The target was the HNS binding protein from Autographiviridae.

Target sequence: MNDLIKVCTAIHQDPKAFQSDYARKHAYHIAEAASRGLITCITMGLNRGKWFVTQAGLELVKTQQQ

Starting minibinder: SLKDKLIKLYKKYSKKDDENPGELAEAALFNFSDSEDLLNKIKEAAATLMTVIGEDDEKALKIVIRSIKDIMKKAGSKKAKKFAKDLDELLN

Folding the sequences together gives this model.
Amino acid sequence: MNDLIKVCTAIHQDPKAFQSDYARKHAYHIAEAASRGLITCITMGLNRGKWFVTQAGLELVKTQQQ
Amino acid sequence: SLKDKLIKLYKKYSKKDDENPGELAEAALFNFSDSEDLLNKIKEAAATLMTVIGEDDEKALKIVIRSIKDIMKKAGSKKAKKFAKDLDELLN
Repeated sequence: MNDLIKVCTAIHQDPKAFQSDYARKHAYHIAEAASRGLITCITMGLNRGKWFVTQAGLELVKTQQQ
Repeated sequence: SLKDKLIKLYKKYSKKDDENPGELAEAALFNFSDSEDLLNKIKEAAATLMTVIGEDDEKALKIVIRSIKDIMKKAGSKKAKKFAKDLDELLN
């Protein structure tokens, strides 16, 4: 849970490309976050080439930081 | 290795030779989509695979395989269901 929050926080602050150094280092948690709907690369039906935090991911980050 | 097995399976269903693994995944999965929602899930699953495939991380790869299996079950065609069964065998 703590590592997943760290990944969502980092992606919220700076969206990460699919094959960035950050994404490679954190591949497990990125895969988990995407599978849970906490991050996405698709907005308005378009692949954005980067990972972004969803509303669900933002709520998770806010809950744990407060 | 689980990575090698997955790549061979994607080649089987994509009918493409010697392609980038992420491109193979997208091509193979795109053939099964007939709805915009499912297409978006397919695009995201392919992107997740591109992120994890280079790291040889079995745990991360299993998460991606499970997501793709579920998408293929929802696609519902005979070929997609067979693909889902093959993916499920990789998870065991």

No binding measurements enter into what follows; every structure and every outcome was predicted.

## Variant 1: T51R

The T51R form of the binder was predicted to grip the target less tightly than the starting design. The mutation put a long, positively charged side chain in place of a small polar one in helix 3. Neither design could be placed reliably on the target, so contacts could not explain the difference. Thr51 stayed.

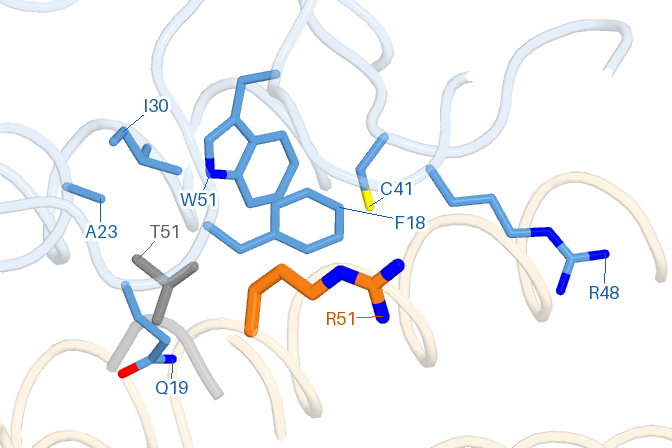
T51R, with the old side chain in gray, the new one in orange and target residues, including Phe18, Ile30 and Trp51, in blue. Here and below, any dashes link polar atoms that lie close in one sampled model; only those that persist from model to model count as bonds in the text.

## Variant 2: K43Q

Evaluation of K43Q predicted stronger binding than the starting design. The binder now took up a well-defined position, with Gln43 in helix 3 resting against target Ile42. A neutral amide may be easier than a charged lysine to accommodate beside that hydrophobic side chain. This became the best design so far.

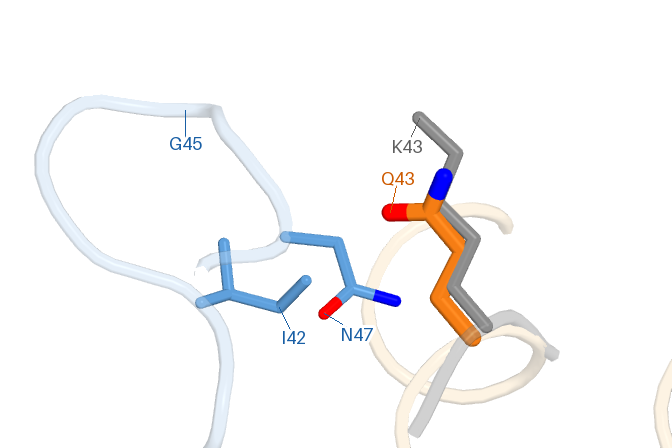
K43Q beside target Ile42, Gly45 and Asn47.

## Variant 3: E58D

For E58D, the predicted consequence was that binding held. Neither glutamate nor aspartate at this helix 4 position made a lasting contact with the target, so shortening the side chain while keeping its charge probably left the interface alone. The mutation was not kept.

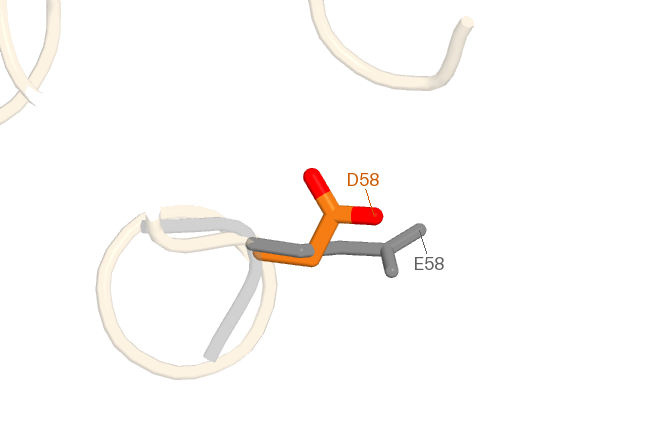
E58D, with no target residue near enough to be drawn.

## Variant 4: E44Y

With E44Y made, recognition of the target was predicted to deteriorate. Glu44, in binder helix 3, had hydrogen-bonded to target Thr40 and lain against Thr40 and Cys41. With tyrosine there was no dependable binding arrangement, which suggested that a bulky ring fitted poorly against this target loop. The mutation was dropped.

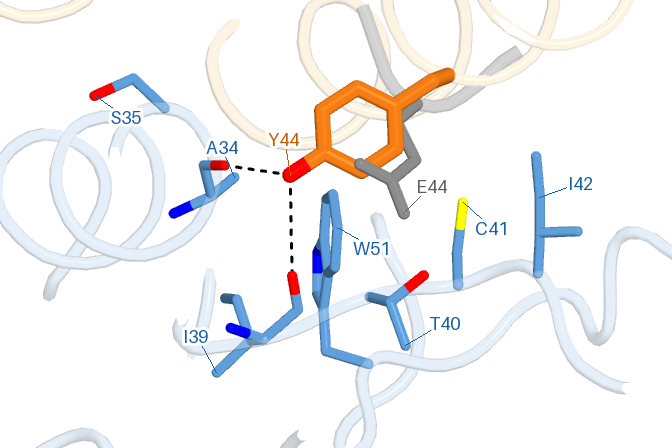
E44Y among target residues including Thr40, Cys41 and Trp51.

## Variant 5: E44N

The E44N form gripped the target more tightly in the prediction. Asn44 kept the hydrogen bond and packing with target Thr40, and exchanged glutamate's packing against Cys41 for a hydrogen bond to that residue's backbone. Binder Ala47 also gained contact with Cys41. The shorter side chain probably placed its polar group at a better distance from the loop's main chain. E44N joined K43Q in the best design so far.

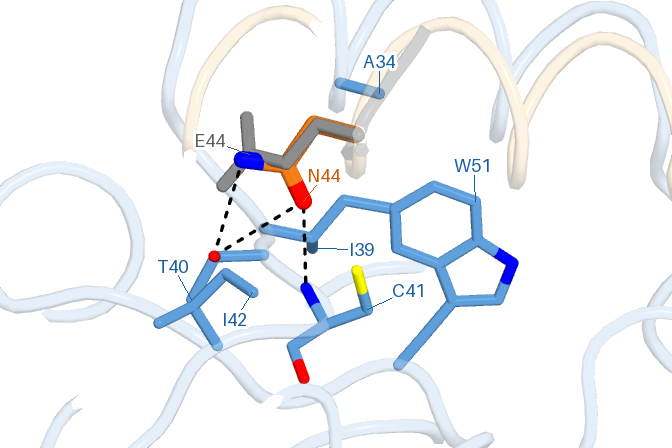
E44N with the target stretch from Ile39 to Ile42.

## Variant 6: A47V+D57G

When evaluated, A47V+D57G was predicted to bind far more weakly than the best design so far. Binder Ala47 in helix 3 had nestled against target Phe18, Cys41 and Trp51, while binder Asp57, in a loop, only grazed target Tyr28. The variant had no reliable placement. Branched valine may have crowded a tight spot, or glycine may have loosened the loop, but the effects could not be separated. Neither mutation was kept.

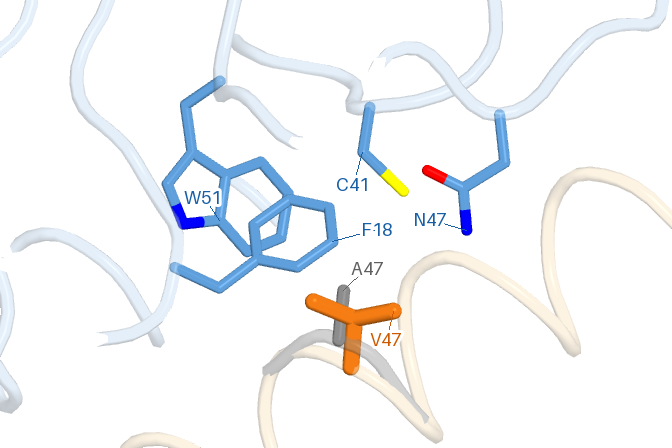
A47V with target Phe18, Cys41, Asn47 and Trp51.

## Variant 7: Y10L+A47G

For Y10L+A47G, the computed consequence was improved binding. Binder position 10, in helix 1, had no persistent target contact as either tyrosine or leucine. Gly47 only brushed target Phe18 and Trp51, where alanine had packed against both and against Cys41.

Reduced contact did not itself explain a gain. Removing the methyl group may have let helix 3 settle more comfortably, or Leu10 may have acted through the binder's own fold. Both mutations were carried forward with K43Q and E44N.

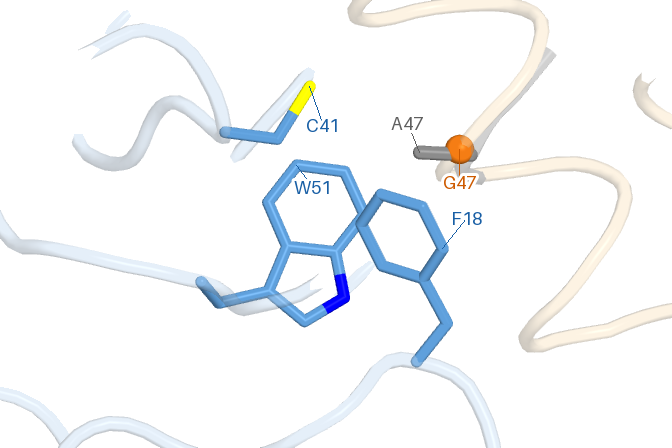
A47G with target Phe18, Cys41 and Trp51.

## Variant 8: E55Q

With E55Q in place, recognition was expected to continue essentially unaltered. Glu55, in the binder loop after helix 3, had both packed against target Arg24 and formed a salt bridge with it. Glutamine, similar in shape but neutral, kept only the packing, which suggested that fit mattered more here than charge. Glu55 was retained.

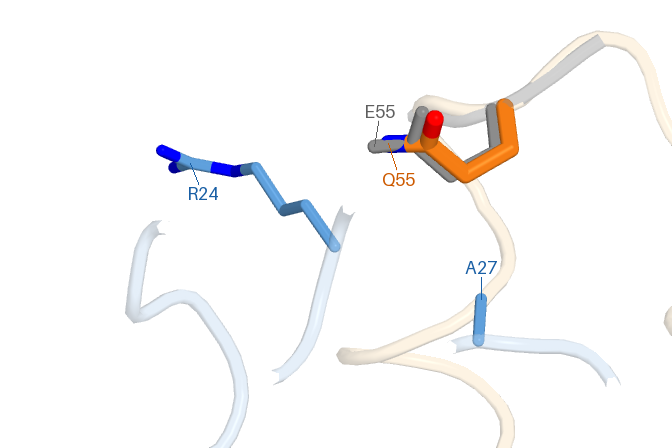
E55Q beside target Arg24 and Ala27.

## Variant 9: M50L

The M50L form was predicted to hold the target far less tightly. Met50 in helix 3 had lain against target Phe18 and hydrogen-bonded through its own backbone to target Gln19. Leucine kept only the Phe18 contact. Binder Asn40 and Gln43 also left target Ile42, and the Glu55 salt bridge broke. Such scattered losses suggested that the branched leucine shifted the whole helix. Met50 stayed.

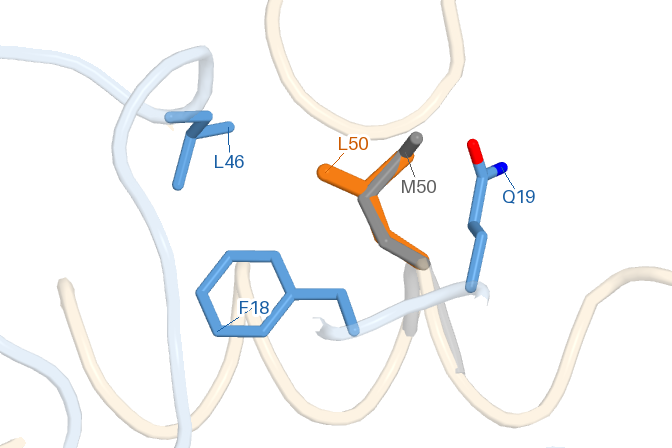
M50L with target Phe18, Gln19 and Leu46.

## Variant 10: N44E

Evaluation of N44E, a return to the starting residue, predicted much weaker binding than the best design so far. Glutamate still hydrogen-bonded to target Thr40 and touched Thr40 and Cys41, but the bond to the Cys41 backbone disappeared, as did binder Glu55's salt bridge. This supported the idea that the target loop suited a shorter side chain. Asn44 was kept.

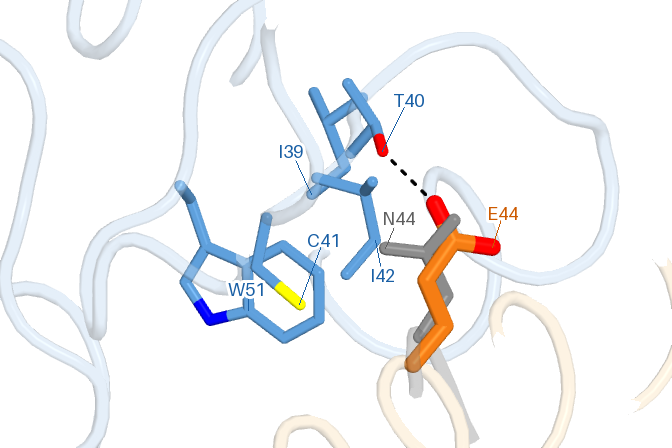
N44E near target Thr40, Cys41 and Ile42.

## Variant 11: N44W

In the case of N44W, modelled binding worsened greatly. Tryptophan reached target Gly37 and preserved both packing and a hydrogen bond with Thr40, but lacked asparagine's bond to the Cys41 backbone. The large ring's extra surface was apparently no substitute for that interaction, and the variant was set aside.

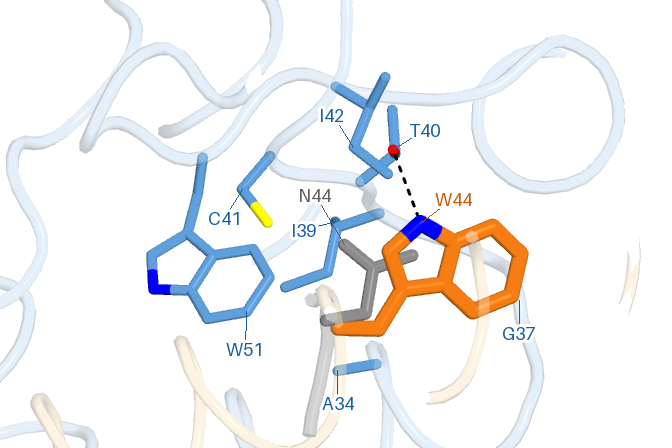
N44W among target residues including Gly37, Thr40 and Cys41.

## Variant 12: E55Y

Once E55Y was made, predicted recognition deteriorated sharply. Tyr55 gave up both the packing and the salt bridge with target Arg24, and its backbone bonded to target Gln19 instead. Binder Gln43 gained a hydrogen bond to target Asn47, but binder Thr48 left target Trp51, and binder Lys59 and Ala60 left target Tyr28. Since glutamine had been tolerated, the ring's bulk was a likelier cause of this rearrangement than the missing charge. Glu55 stayed.

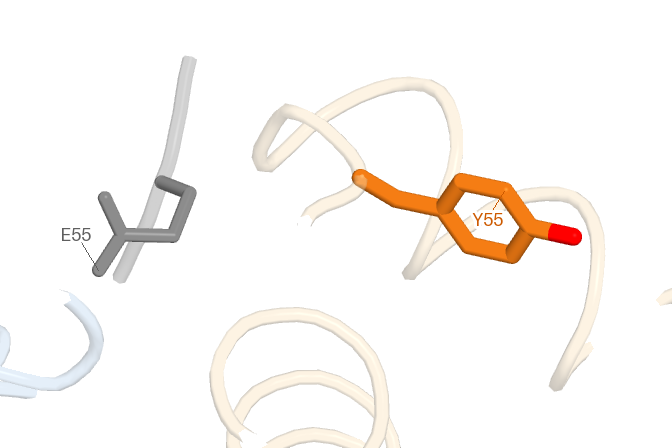
E55Y, with the old binder laid onto the new pose and no target residue close enough to be drawn.

## Variant 13: T51I

The T51I form had a far looser predicted grip. Binder Thr51 had done two jobs, packing against target Ala23, Ala27 and Ile30 while hydrogen-bonding to target Trp51 and the backbone of target Phe18. With isoleucine, no trustworthy arrangement emerged. Isoleucine shares threonine's branching but is larger and has no hydroxyl, so it probably crowded the site and left those polar partners unsatisfied. It was not adopted.

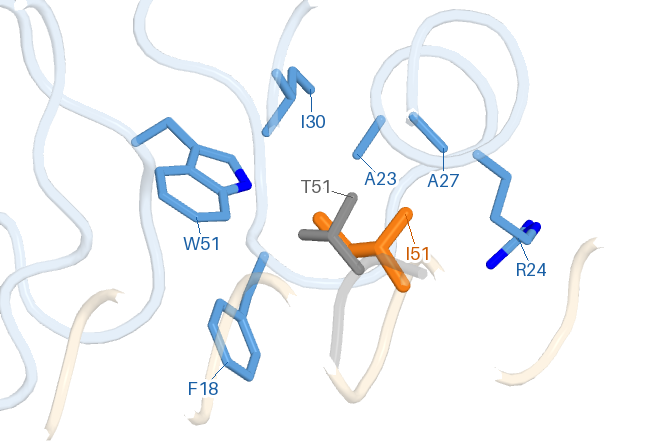
T51I with target residues including Phe18, Ala27, Ile30 and Trp51.

## Variant 14: T51G

On evaluation, T51G was computed to bind far more weakly than the best design so far. Glycine made neither of threonine's hydrogen bonds and only skimmed target Phe18, Arg24 and Ala27. Binder Met50, Val52 and Glu55 lost interactions with target Gln19, Ala27 and Arg24, respectively. New contacts from binder Asn44 to target Trp51 and binder Ala60 to target Ala27 did not compensate. The site seemed to need threonine's combination of size and polarity, and Thr51 remained.

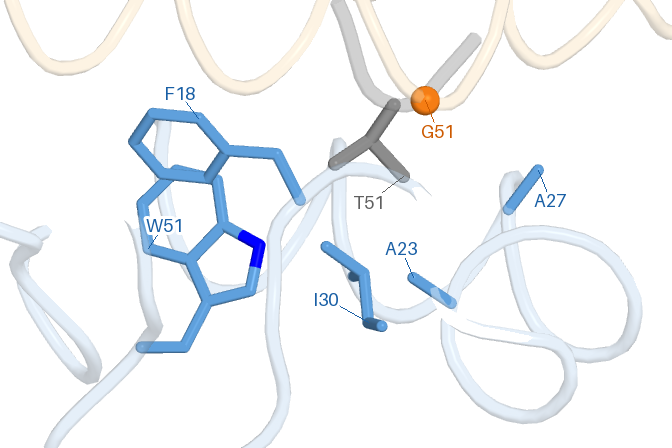
T51G with target Phe18, Ala23, Ala27, Ile30 and Trp51.

## Variant 15: N44D

For N44D, the prediction was that binding held. Aspartate, nearly the same shape as asparagine, reproduced the packing against target Thr40 and the hydrogen bonds to Thr40 and the Cys41 backbone. A negative charge was therefore tolerated, pointing to length as glutamate's drawback. The best design so far kept Asn44.

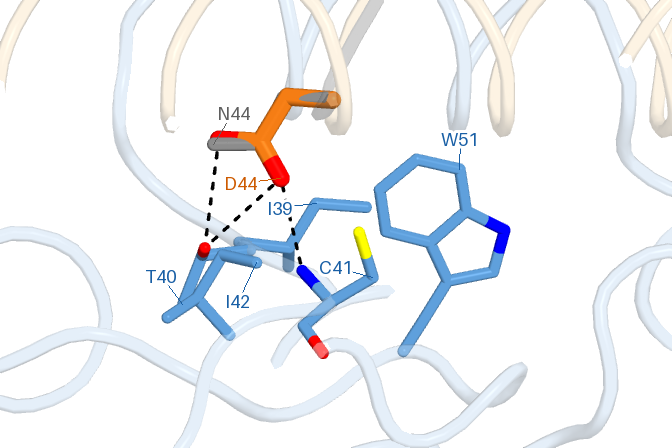
N44D beside target Thr40, Cys41 and their neighbors.

## Variant 16: M50G

With M50G introduced, recognition was predicted to deteriorate severely. The backbone hydrogen bond to target Gln19 survived, but packing against Phe18 went with the side chain. Binder Thr51 also lost contact with target Ile30, and Glu55 lost its salt bridge. Leucine and glycine had each preserved just one of methionine's two interactions, suggesting that both mattered, although glycine may also have destabilized the helix. Met50 was retained.

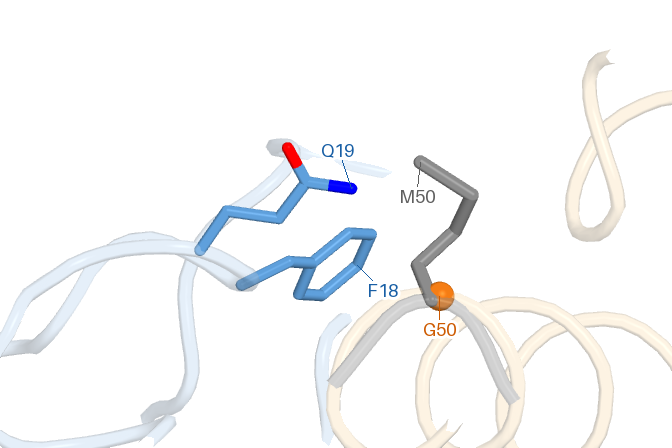
M50G beside target Phe18 and Gln19.

## Variant 17: N44M

The N44M form was modelled as gripping less tightly. Methionine spread across target Ala34, Thr40, Cys41, Ile42 and Trp51, and binder Met50 gained packing with target Gln19, but both of asparagine's hydrogen bonds were gone. Broad contact from a flexible hydrophobic chain apparently repaid only part of that loss. The mutation was not kept.

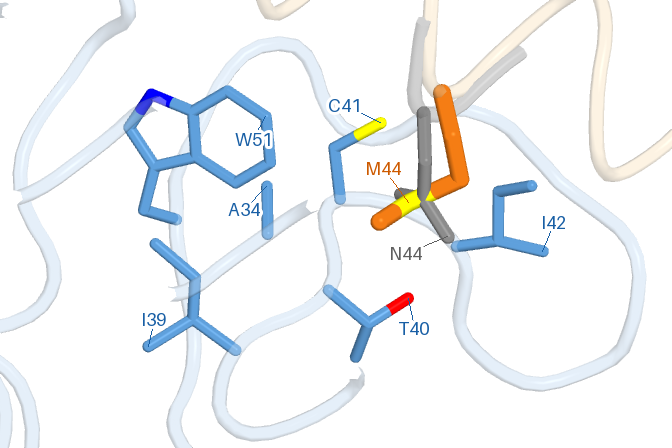
N44M among target residues including Ala34, Thr40, Cys41, Ile42 and Trp51.

## Variant 18: A60R

Evaluation of A60R predicted far weaker binding than the best design so far. Ala60 in helix 4 had sat against target Tyr28. Arginine kept that contact and reached target Ala27, but binder Glu55 lost both packing and salt bridge with target Arg24, and binder Asn40 left target Ile42. The long side chain may have wedged the surfaces apart or repelled Arg24. Ala60 stayed.

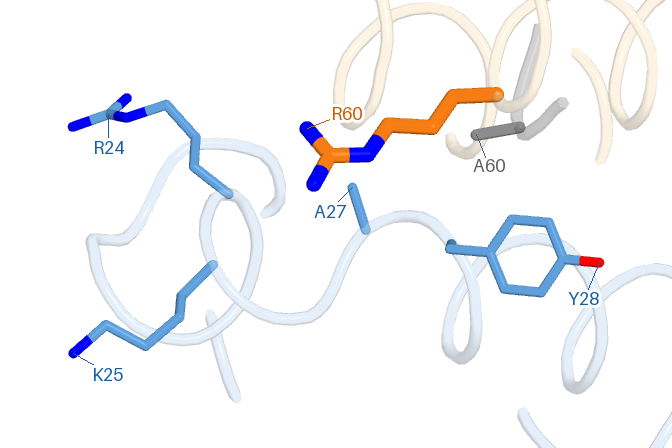
A60R with target Arg24, Lys25, Ala27 and Tyr28.

## Variant 19: Q43K

For Q43K, which restored the starting lysine, predicted binding worsened. Lysine lay against target Ile42 as glutamine had, but binder Asn40, one helical turn away, lost its own contact with Ile42. As in variant 2, a neutral residue appeared to suit this hydrophobic neighbor better. Gln43 was kept.

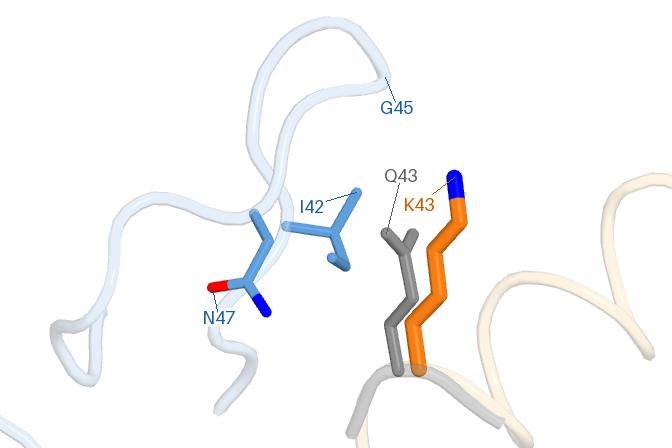
Q43K beside target Ile42, Gly45 and Asn47.

## The resulting design and the target's preferences

The best design overall was variant 7, carrying Y10L+K43Q+E44N+A47G. It was predicted to bind far better than the starting design, with a confidently modelled interface.

Final sequence: SLKDKLIKLLKKYSKKDDENPGELAEAALFNFSDSEDLLNKIQNAAGTLMTVIGEDDEKALKIVIRSIKDIMKKAGSKKAKKFAKDLDELLN

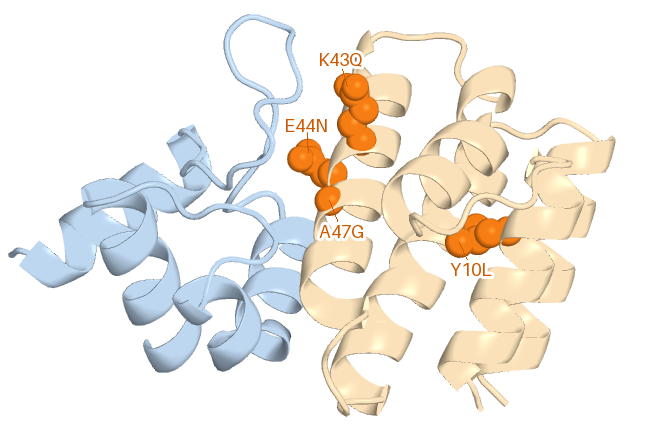
The whole final complex, with the target in pale blue, the binder in pale orange and side chains that differ from the start as orange spheres.

Binder helix 3 carried most of the interface. At one end, the predictions favored neutral glutamine over lysine at position 43, sharing target Ile42 with binder Asn40. At 44 they favored short, polar asparagine or aspartate, able to bond to both target Thr40 and the Cys41 backbone. Further along, they favored methionine at 50 against target Phe18, and threonine at 51 for its close packing and two hydrogen bonds. Glycine at 47 was favored together with Leu10, but neither was tested alone.

Beyond that helix, glutamate or glutamine at binder position 55 suited target Arg24, and small Ala60 suited target Tyr28. Binder Thr48, Val52, Lys59 and Ile63 completed the packing across target Ala27, Tyr28, Ala31, Glu32 and Trp51, but were never varied.

The predictions argued against long or aromatic side chains at binder position 44, leucine or glycine at 50, arginine, isoleucine or glycine at 51, tyrosine at 55, arginine at 60, and the A47V+D57G pair. Overall, they favored side chains sized to place their hydrogen bonds precisely over larger ones that merely touched more of the target.